# A Three-Helix Minibinder on a Helix-Turn-Helix Protein: A Case Study in Interface Chemistry

The target was an HTH cro/C1-type domain-containing protein from Actinomycetes; domains of this family typically bind DNA. The binder was a 63-residue minibinder of three helices. The structures were modelled and the effects on binding were predicted from those models; nothing here was measured.

Target sequence: MYALHATYRGHATRRAELVKRSAVALSQLPGVPEVEVVGIEEIAATLTTPESVTDITMALLAAGEWAIGIGVSPLDTVAQTQAHKILGKSPKAAKVYVSLIDSAEGLSEDLAATFELLAFVLSKRTPEGREATSLIRRGLTQTEAAAELGVSKQAVSQRLQAAGWVAETQGWRLAVRLLSRATEDLPSESPAQ

Starting binder sequence: MSRRRRRRREDEEADQLIDLLMYIVDRNPNVSVDTMIDLLKDFPSGNKYYRRFRRYLSRRKRR

Backbone model:
């Protein structure tokens, strides 16, 4: 089981409304069940696939004002507690904290580092880079994206390169792989004697 | 808080939600356009990203 707990760390004047709308929106991601509002500035979700964990984390990093805790455990209640606890008292915006139980040494640090690199890529994008990467992420070819944006195909290619598009796609795949390893390392539900 | 500073913060709030929504729409081709627009309808209408996002959503299902 994977659990995510996120705390809004921004300065929105209508933060409770922003948090509620963010939860409703995030529930529309594939493999993401209803995201719960668990506090004025807090949301939580329980997830079963590494892809869904990565996608909800990437969406929150795109917004940029969320501190994100991820917990992994055989039991959903334990994963939920770990995701919340790892955030601590004053978690930082745009930072991902990972708590793993009985996993390979360094795996939680590698996941956190992977998301830190992804957060950096997302944070440096220009409006043009966000437009180009969004169209390609939706499945358009560069030719189709060029037509949509009213620019040359070469301009789309240059925007994707400047936006770190390949770094995003490879970082996404790496995060999914590491999260898969975190569940593969979990002990079975057999009681220890 | 001044009128100019409050307007800037409202624009930043809308930008944050829009960036989150764009990622979600990109990863779910079956997402309800009406649902996404409803999430934005009470946010500041003058934000350029808000207008761009609404146009983007109305085009997402090309024939």
């Amino acid at each position: 089981m994977y659990a995510l707990h996120a705390t809004y760390r921004g300065h929105a004047t209508r933060r409770a409304e922003l948090v509620k709308r963010s939860a409703v929106a995030l529930s529309q991601l594939p493999g993401v069940p209803e995201v719960e509002v668990v506090g004025i500035e807090e949301i939580a979700a329980t997830l079963t696939t590494p892809e869904s964990v990565t996608d909800i984390t990437m969406a929150l990093l795109a917004a940029g004002e969320w501190a994100i805790g991820i917990g992994v455990s055989p039991l959903d209640t334990v994963a939920q507690t770990q995701a919340h606890k790892i955030l601590g008292k004053s978690p930082k915006a745009a930072k991902v904290y990972v708590s793993l139980i009985d996993s390979a040494e360094g795996l939680s640090e590698d996941l956190a580092a992977t998301f830190e690199l992804l957060a950096f890529v997302l944070s440096k994008r220009t409006p043009e880079g966000r437009e180009a990467t969004s169209l390609i992420r939706r499945g358009l070819t560069q030719t189709e994206a060029a037509a949509e944006l009213g620019v040359s195909k070469q301009a789309v290619s240059q925007r994707l390169q400047a936006a770190g598009w390949v770094a995003e796609t490879q970082g996404w795949r790496l995060a999914v792989r590491l999260l898969s390893r975190a569940t593969e390392d979990l002990p079975s539900e057999s009681p220890a004697q | 808080m001044s009128r100019r500073r409050r307007r800037r913060r409202e624009d930043e709030e809308a930008d944050q939600l829009i960036d989150l929504l764009m990622y979600i729409v990109d990863r779910n081709p079956n997402v309800s356009v009406d649902t996404m627009i409803d999430l934005l309808k009470d946010f500041p209408s003058g934000n350029k990203y808000y207008r761009r996002f609404r146009r983007y959503l109305s085009r997402r299902k090309r024939r």

In the starting model, helix 1 of the binder supplied most of the interface. Its Leu20 lay against the target's Leu26, Ala59 and Ala63, while Ile24 covered the target's Ala25, Leu26, Gln28 and Leu29. Polar residues surrounded this greasy strip: binder Tyr23 hydrogen-bonded to the target's Asp55, and binder Arg27 formed a salt bridge with the same residue. Leu39, on helix 2, rested on the target's Arg21, Val24 and Ala25. On helix 3, Arg52 paired with the target's Glu131.

Each round below introduced one or more mutations into the parent, meaning the best design so far by prediction.

## 1. E10D

For binding to the target, E10D was predicted to be neutral, and the parent was kept. Glu10, on helix 1, had only a marginal contact with the target's Thr13, and Asp10 had no lasting one. The mutation preserved the negative charge and shortened the side chain by one carbon. With so little contact to lose, a negligible effect is unsurprising.

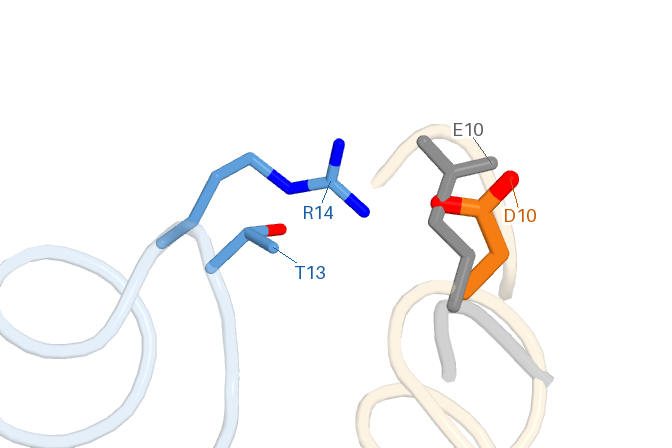
Close-up of E10D, with the old side chain in gray, the new one in orange and the target's Thr13 and Arg14 in blue. The close-ups each come from a single predicted structure, whose polar contacts are dashed; the text goes by what most predictions agree on, which may be fewer bonds.

## 2. E12A/E13G/L20I/D26A

The E12A/E13G/L20I/D26A variant was predicted to bind the target better, and it became the new parent. All four mutations lay on helix 1. Residue 12 had no lasting contact before or after. Gly13 gave up Glu13's hydrogen bonds to the target's Thr13, and Ala26 gave up Asp26's salt bridge with the target's Arg137 and hydrogen bond to its Ser134. Ile20 kept Leu20's contacts with the target's Leu26, Ala59 and Ala63. The gain therefore came despite lost polar contacts; the contacts do not explain it, and the round cannot say which mutation was responsible.

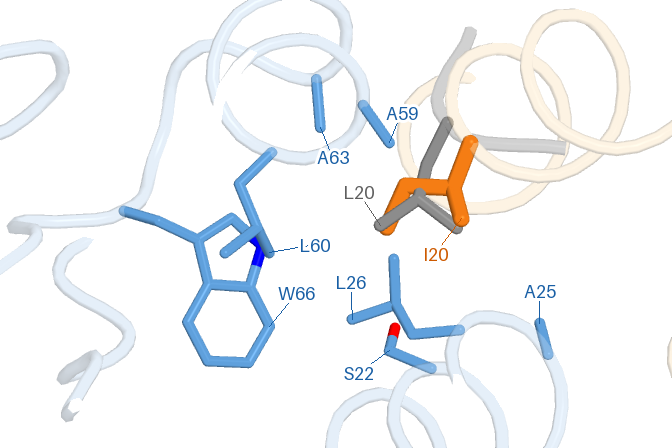
Close-up of L20I, with the target's Ser22, Ala25, Leu26, Ala59, Leu60, Ala63 and Trp66.

## 3. D19E

Judged against the parent, the D19E variant's predicted hold on the target was firmer, so Glu19 was carried forward. In the parent, Asp19 on helix 1 rested on the target's Ala62. Glu19 kept that contact and added a salt bridge with the target's Arg130. The charge was unchanged, but the side chain was longer, which probably helped it meet the arginine.

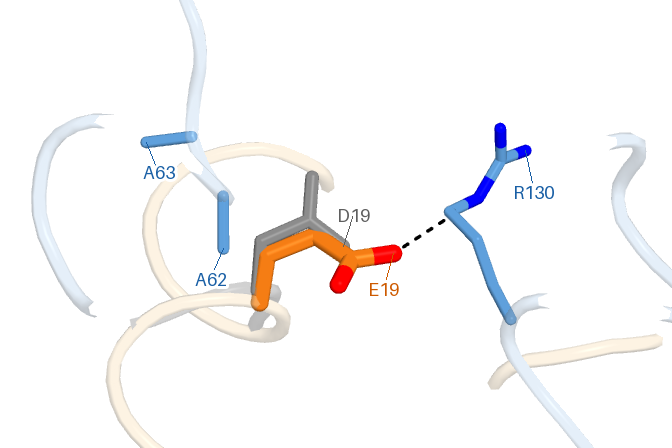
Close-up of D19E, with the target's Ala62, Ala63 and Arg130.

## 4. L17V/R27E/L39I/Y56N

For binding to the target, L17V/R27E/L39I/Y56N was predicted to be strongly detrimental, and the parent stayed in place. The model gave no reliable placement for this variant, so its new contacts cannot be read. In the parent, Leu17 touched the target's Arg21, Leu39 covered Arg21, Val24 and Ala25, and Tyr56 lay on Arg138. Arg27 paired with the target's Asp55. R27E put a negative charge where that acidic partner had been, a plausible source of repulsion, though the four effects cannot be separated.

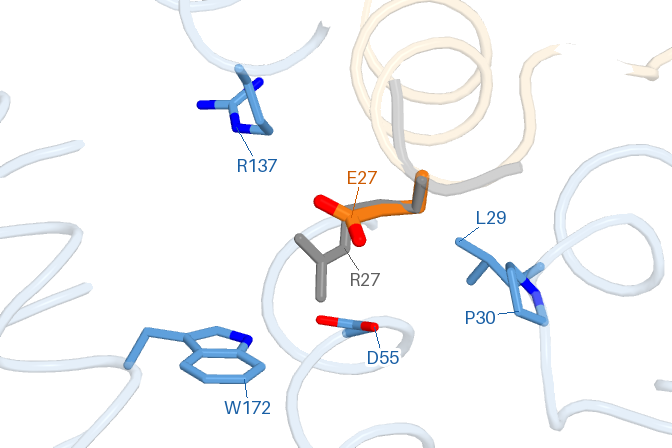
Close-up of R27E, with the target's Leu29, Pro30, Asp55, Arg137 and Trp172.

## 5. I24Y

The I24Y variant was predicted to bind the target far worse, and the parent was retained. Ile24, on helix 1, had rested on the target's Ala25, Gln28 and Leu29. Tyr24 still reached Gln28 and Leu29 but lost Ala25. Farther away, binder Phe43 lost its contact with the target's Arg14, and binder Arg52 lost its contact with Leu149. The larger, more polar tyrosine may simply have suited this mostly nonpolar patch less well than compact isoleucine.

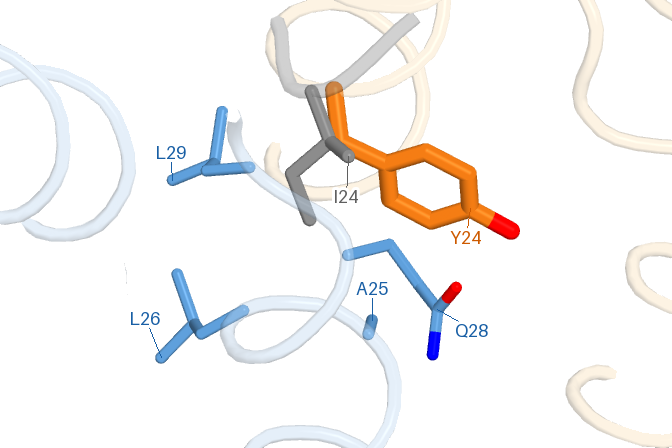
Close-up of I24Y, with the target's Ala25, Leu26, Gln28 and Leu29.

## 6. Y23W

Judged against the parent, the Y23W variant's predicted hold on the target was looser, and the parent remained unchanged. Tyr23, on helix 1, had hydrogen-bonded to the target's Asp55 while lying against Met58, Ala59 and Arg137. Trp23 kept the latter three neighbors but lost all contact with Asp55. Aromatic bulk was thus preserved without the polar link, whose loss probably contributed to the weaker prediction.

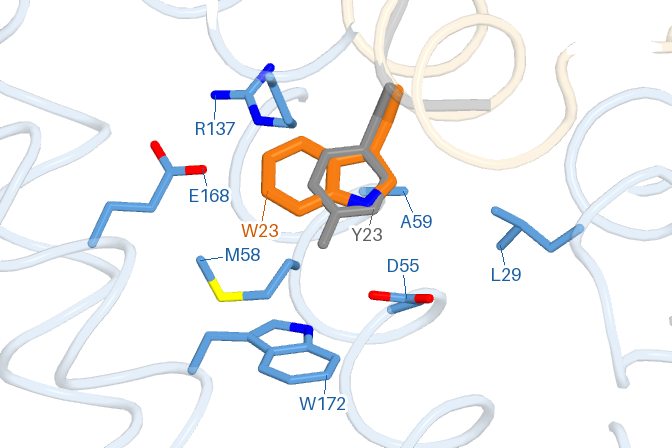
Close-up of Y23W, with the target's Leu29, Asp55, Met58, Ala59, Arg137, Glu168 and Trp172.

## 7. M22P

For binding to the target, M22P was predicted to be strongly detrimental, and it was not carried forward. Met22, within helix 1, had made only faint contacts with the target's Arg130 and Ser134; Pro22 made equally faint ones with Ser134 and Arg137. The direct contacts therefore explain little. Proline fits poorly inside a helix because its backbone nitrogen cannot make the usual helical hydrogen bond, so a disturbed helix is the likelier cause. Consistent with that, neighboring Tyr23 lost its contacts with the target's Asp55.

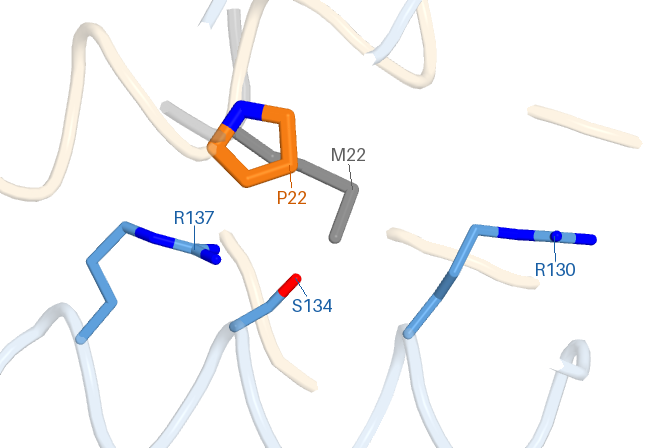
Close-up of M22P, with the target's Arg130, Ser134 and Arg137.

## 8. R52K

The R52K variant was predicted to bind the target worse, leaving the parent as it was. Arg52, on helix 3, had formed a salt bridge with the target's Glu131 and touched Leu149. Lys52 held no lasting contact with the target at all. Both side chains are positively charged, so charge alone was evidently not enough; arginine's larger charged group may have been better able to engage this site.

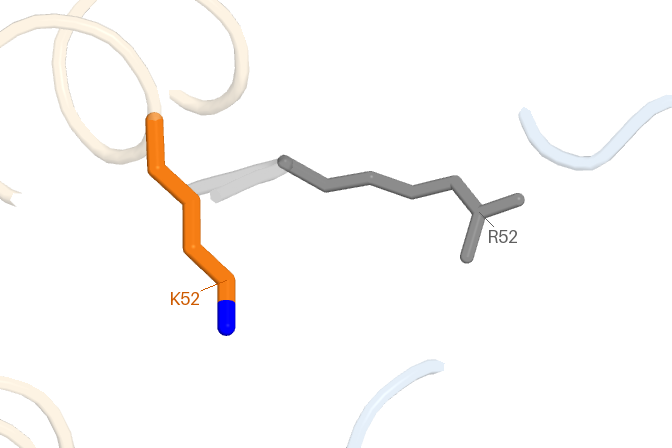
Close-up of R52K, with the old binder laid onto the new pose and no target residue close enough to be drawn.

## 9. L17K/I20V/M22G/F53L

Judged against the parent, the L17K/I20V/M22G/F53L variant's predicted hold on the target was far looser, and the parent stood. Again the model could not place the variant dependably. In the parent, Leu17 lay on the target's Arg21 and Ile20 on Leu26 and Ala63, whereas Met22 and Phe53 were only marginally involved. L17K set a positive charge near the positively charged Arg21, which may have been unfavorable, but the combination hides each mutation's share.

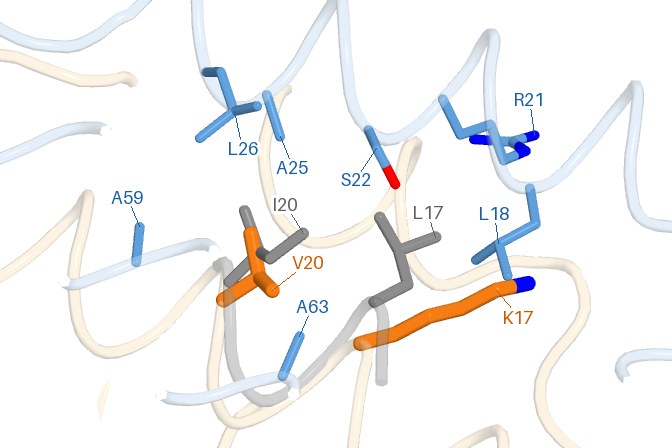
Close-up of L17K and I20V, with the target's Leu18, Arg21, Ser22, Ala25, Leu26, Ala59 and Ala63.

## 10. E19L

For binding to the target, E19L was predicted to be strongly detrimental, and Glu19 was kept in the parent. Leu19 still touched the target's Ala62 and even reached Ala63, and it lay against Arg130. What vanished was the salt bridge between Glu19 and that arginine. An uncharged side chain cannot replace this pairing, and its loss probably outweighed the extra nonpolar contact.

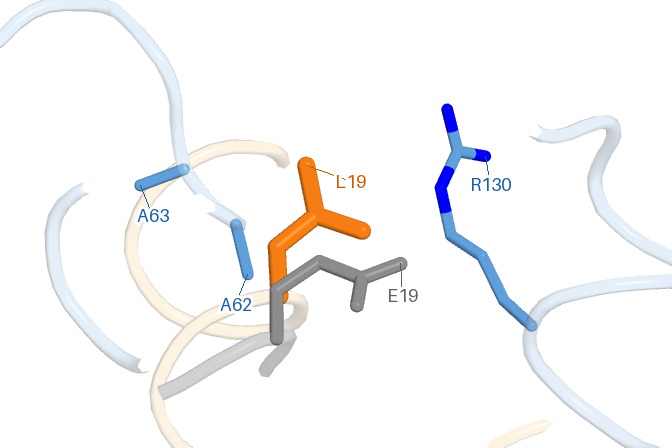
Close-up of E19L, with the target's Ala62, Ala63 and Arg130.

## 11. E19M

The E19M variant was predicted to bind the target worse, and the parent went forward unaltered. Met19 touched the same three target residues as Leu19 had: Ala62, Ala63 and Arg130. Like leucine, it offered no negative charge to the arginine, and the salt bridge was gone. Methionine is long and flexible, yet its reach did not make up for the missing charge, which remains the likeliest reason for the decline.

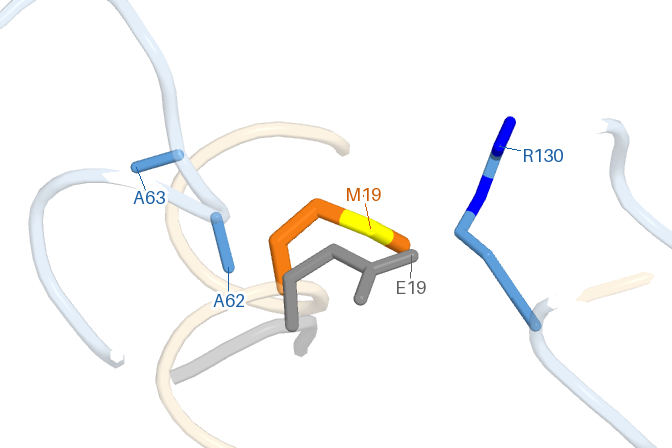
Close-up of E19M, with the target's Ala62, Ala63 and Arg130.

## 12. Q16R/I20L/V31L/R52M

Judged against the parent, the Q16R/I20L/V31L/R52M variant's predicted hold on the target was far looser, so none of the four was adopted. Arg16 lost Gln16's hydrogen bond to the target's Tyr8, although its side chain bonded to the backbone of Ala63. Leu20 touched more of the target than Ile20 had, adding Ser22, Ala59 and Leu60. Leu31 kept its contact with Gln28. Met52, being uncharged, could not form the salt bridge with Glu131, a probable part of the loss, though not one this round isolates.

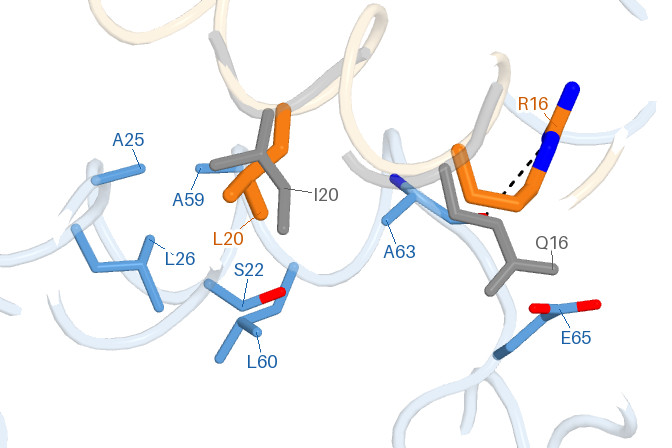
Close-up of Q16R and I20L, with the target's Ser22, Ala25, Leu26, Ala59, Leu60, Ala63 and Glu65.

## 13. L21V/Y23F/M36K/R52N

For binding to the target, L21V/Y23F/M36K/R52N was predicted to be strongly detrimental, and the parent was kept. Phe23 still lay against the target's Met58, Ala59 and Arg137, but without tyrosine's hydroxyl it had no hydrogen bond to Asp55. Lys36 lost Met36's contact with the target's Gln28, and Asn52 lost the salt bridge with Glu131. Val21 was as peripheral as Leu21. Several lost polar links may have added up, but their individual costs are unknown.

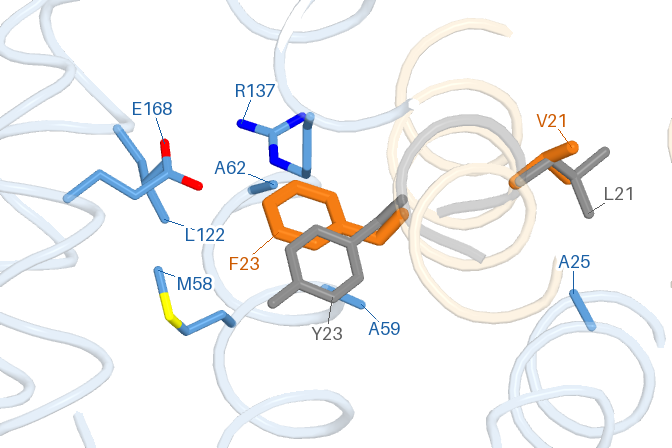
Close-up of L21V and Y23F, with the target's Ala25, Met58, Ala59, Ala62, Leu122, Arg137 and Glu168.

## 14. K41Q

The K41Q variant was predicted to bind the target worse, and Lys41 was retained. This residue sits in the loop after helix 2, where its backbone, not its side chain, had hydrogen-bonded to the target's Arg21. With Gln41 that bond was absent, and binder Arg52 also lost its contact with the target's Leu149. The contacts do not reveal why a side-chain change should have disturbed a backbone bond.

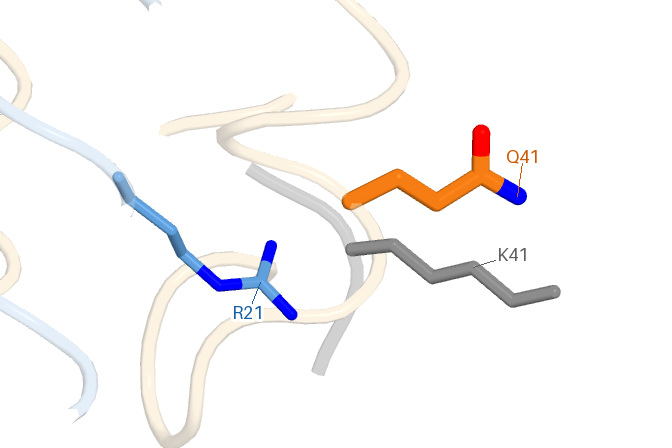
Close-up of K41Q, with the target's Arg21.

## 15. R27W

Judged against the parent, the R27W variant's predicted hold on the target was looser, and Arg27 stayed. Trp27 still lay against the target's Leu29 and Asp55 but lost the contact with Trp172. It also lacked the positive charge that had paired Arg27 with Asp55, the most likely reason for the setback. Nearby, binder Tyr23 exchanged its hydrogen bond to Asp55 for one to the target's Arg137.

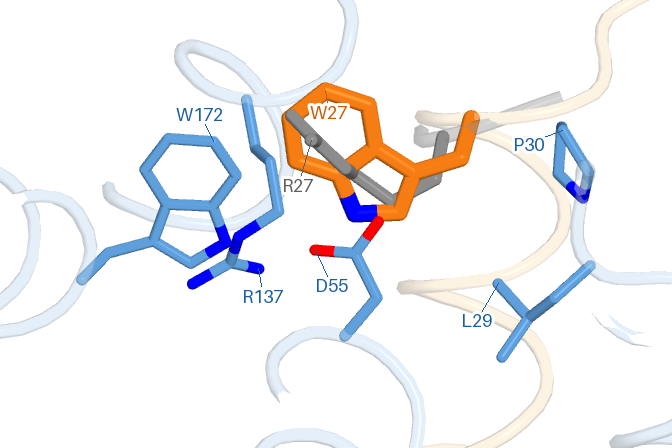
Close-up of R27W, with the target's Leu29, Pro30, Asp55, Arg137 and Trp172.

## 16. L39F

For binding to the target, L39F was predicted to be strongly detrimental, and the parent was not replaced. Phe39, on helix 2, kept the backbone hydrogen bond to the target's Arg21 and the contacts with Val24 and Ala25, but its side chain no longer lay on Arg21. Binder Asp42 gained a salt bridge with that arginine. The bulkier aromatic ring may have fitted less well here, although the modest contact changes do not account for so large a drop.

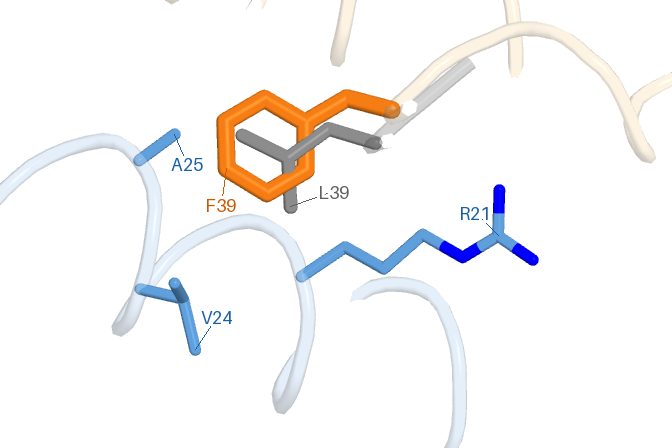
Close-up of L39F, with the target's Arg21, Val24 and Ala25.

## 17. E10D/L17F/I20L/F53Y

The E10D/L17F/I20L/F53Y variant was predicted to bind the target far worse, and the parent was left intact. Several local contacts had actually grown: Asp10 hydrogen-bonded to the target's Thr13, Phe17 reached Leu18 and Ser22 as well as Arg21, and Leu20 added Ala59. Tyr53 had no lasting contact. Against these gains, binder Gln16 lost the target's Tyr8, and the backbone of Lys41 lost its bond to Arg21. Added bulk at position 17 may have disturbed the fit, but the mutations cannot be judged separately.

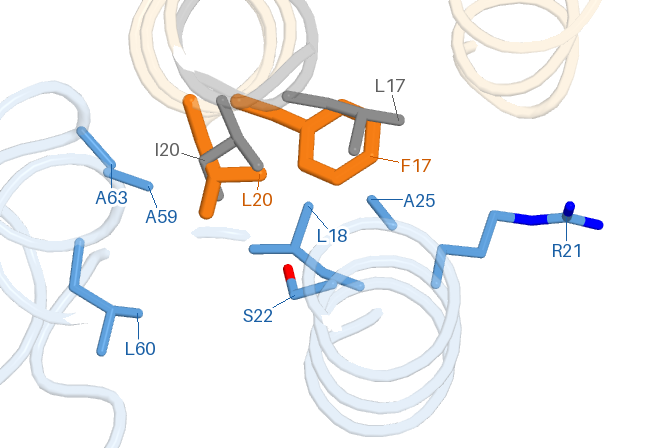
Close-up of L17F and I20L, with the target's Leu18, Arg21, Ser22, Ala25, Ala59, Leu60 and Ala63.

## 18. E19Y/D42E/F43V/Y56S

Judged against the parent, the E19Y/D42E/F43V/Y56S variant's predicted hold on the target was looser, and the parent was retained. Tyr19 touched the target's Ala62, Ala63 and Arg130 but could not supply Glu19's salt bridge. Glu42 gained one with Arg14, while Val43 lost all of Phe43's contacts with Arg14, Glu17, Leu18 and Arg21. Ser56 hydrogen-bonded to Arg138. The lost charge at position 19 and the smaller side chain at 43 are both plausible contributors.

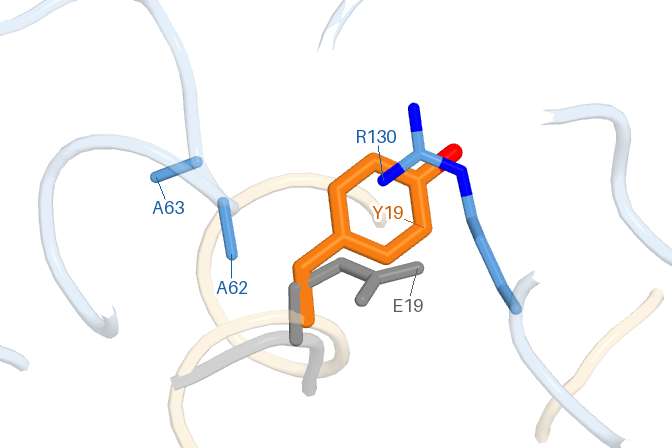
Close-up of E19Y, with the target's Ala62, Ala63 and Arg130.

## The resulting design

The best design overall was the parent established in round 3. It differed from the start by E12A, E13G, D19E, L20I and D26A, and was predicted to bind far better. Its modelled interface was confident, but whether it binds in reality is unknown.

Final binder sequence: MSRRRRRRREDAGADQLIEILMYIVARNPNVSVDTMIDLLKDFPSGNKYYRRFRRYLSRRKRR

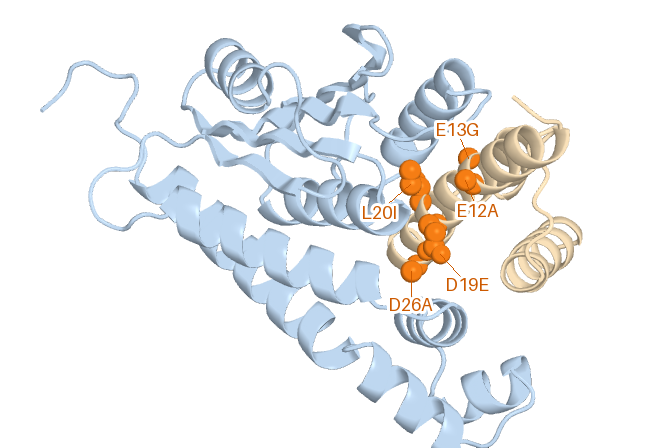
The whole final complex, with the target in pale blue, the binder in pale orange and the side chains that differ from the start as orange spheres.

## What this target wants from a binder

The predictions favor a first helix that combines a compact nonpolar strip with well-placed polar partners. At position 24, isoleucine suited the surface around the target's Ala25, Gln28 and Leu29 better than tyrosine did. Position 20 also faces nonpolar residues, but isoleucine's advantage there is uncertain, since every change came in a combination.

Position 19 gave the clearest lesson: a negative charge long enough to pair with the target's Arg130. Glutamate was favored over aspartate, leucine and methionine when each was compared singly. Beside the target's Asp55, the predictions favor tyrosine at 23, for its ring and hydrogen bond, and arginine at 27, for its positive charge. On helix 3, arginine at 52 suited the target's Glu131, and even lysine was a poor substitute.

On helix 2 and the loop after it, leucine at 39 was favored over phenylalanine, and lysine at 41 over glutamine, though the reason for the latter is unclear. Changes at 17, always made in combination, never accompanied a gain, so leucine there is best left alone until tested singly.

The predictions advise against proline in the middle of helix 1, loss of the charges facing Arg130, Asp55 and Glu131, and extra bulk added merely to gain contacts. More contact did not reliably mean stronger predicted binding: the round 2 combination improved while giving up polar links, and several variants declined while touching more of the target.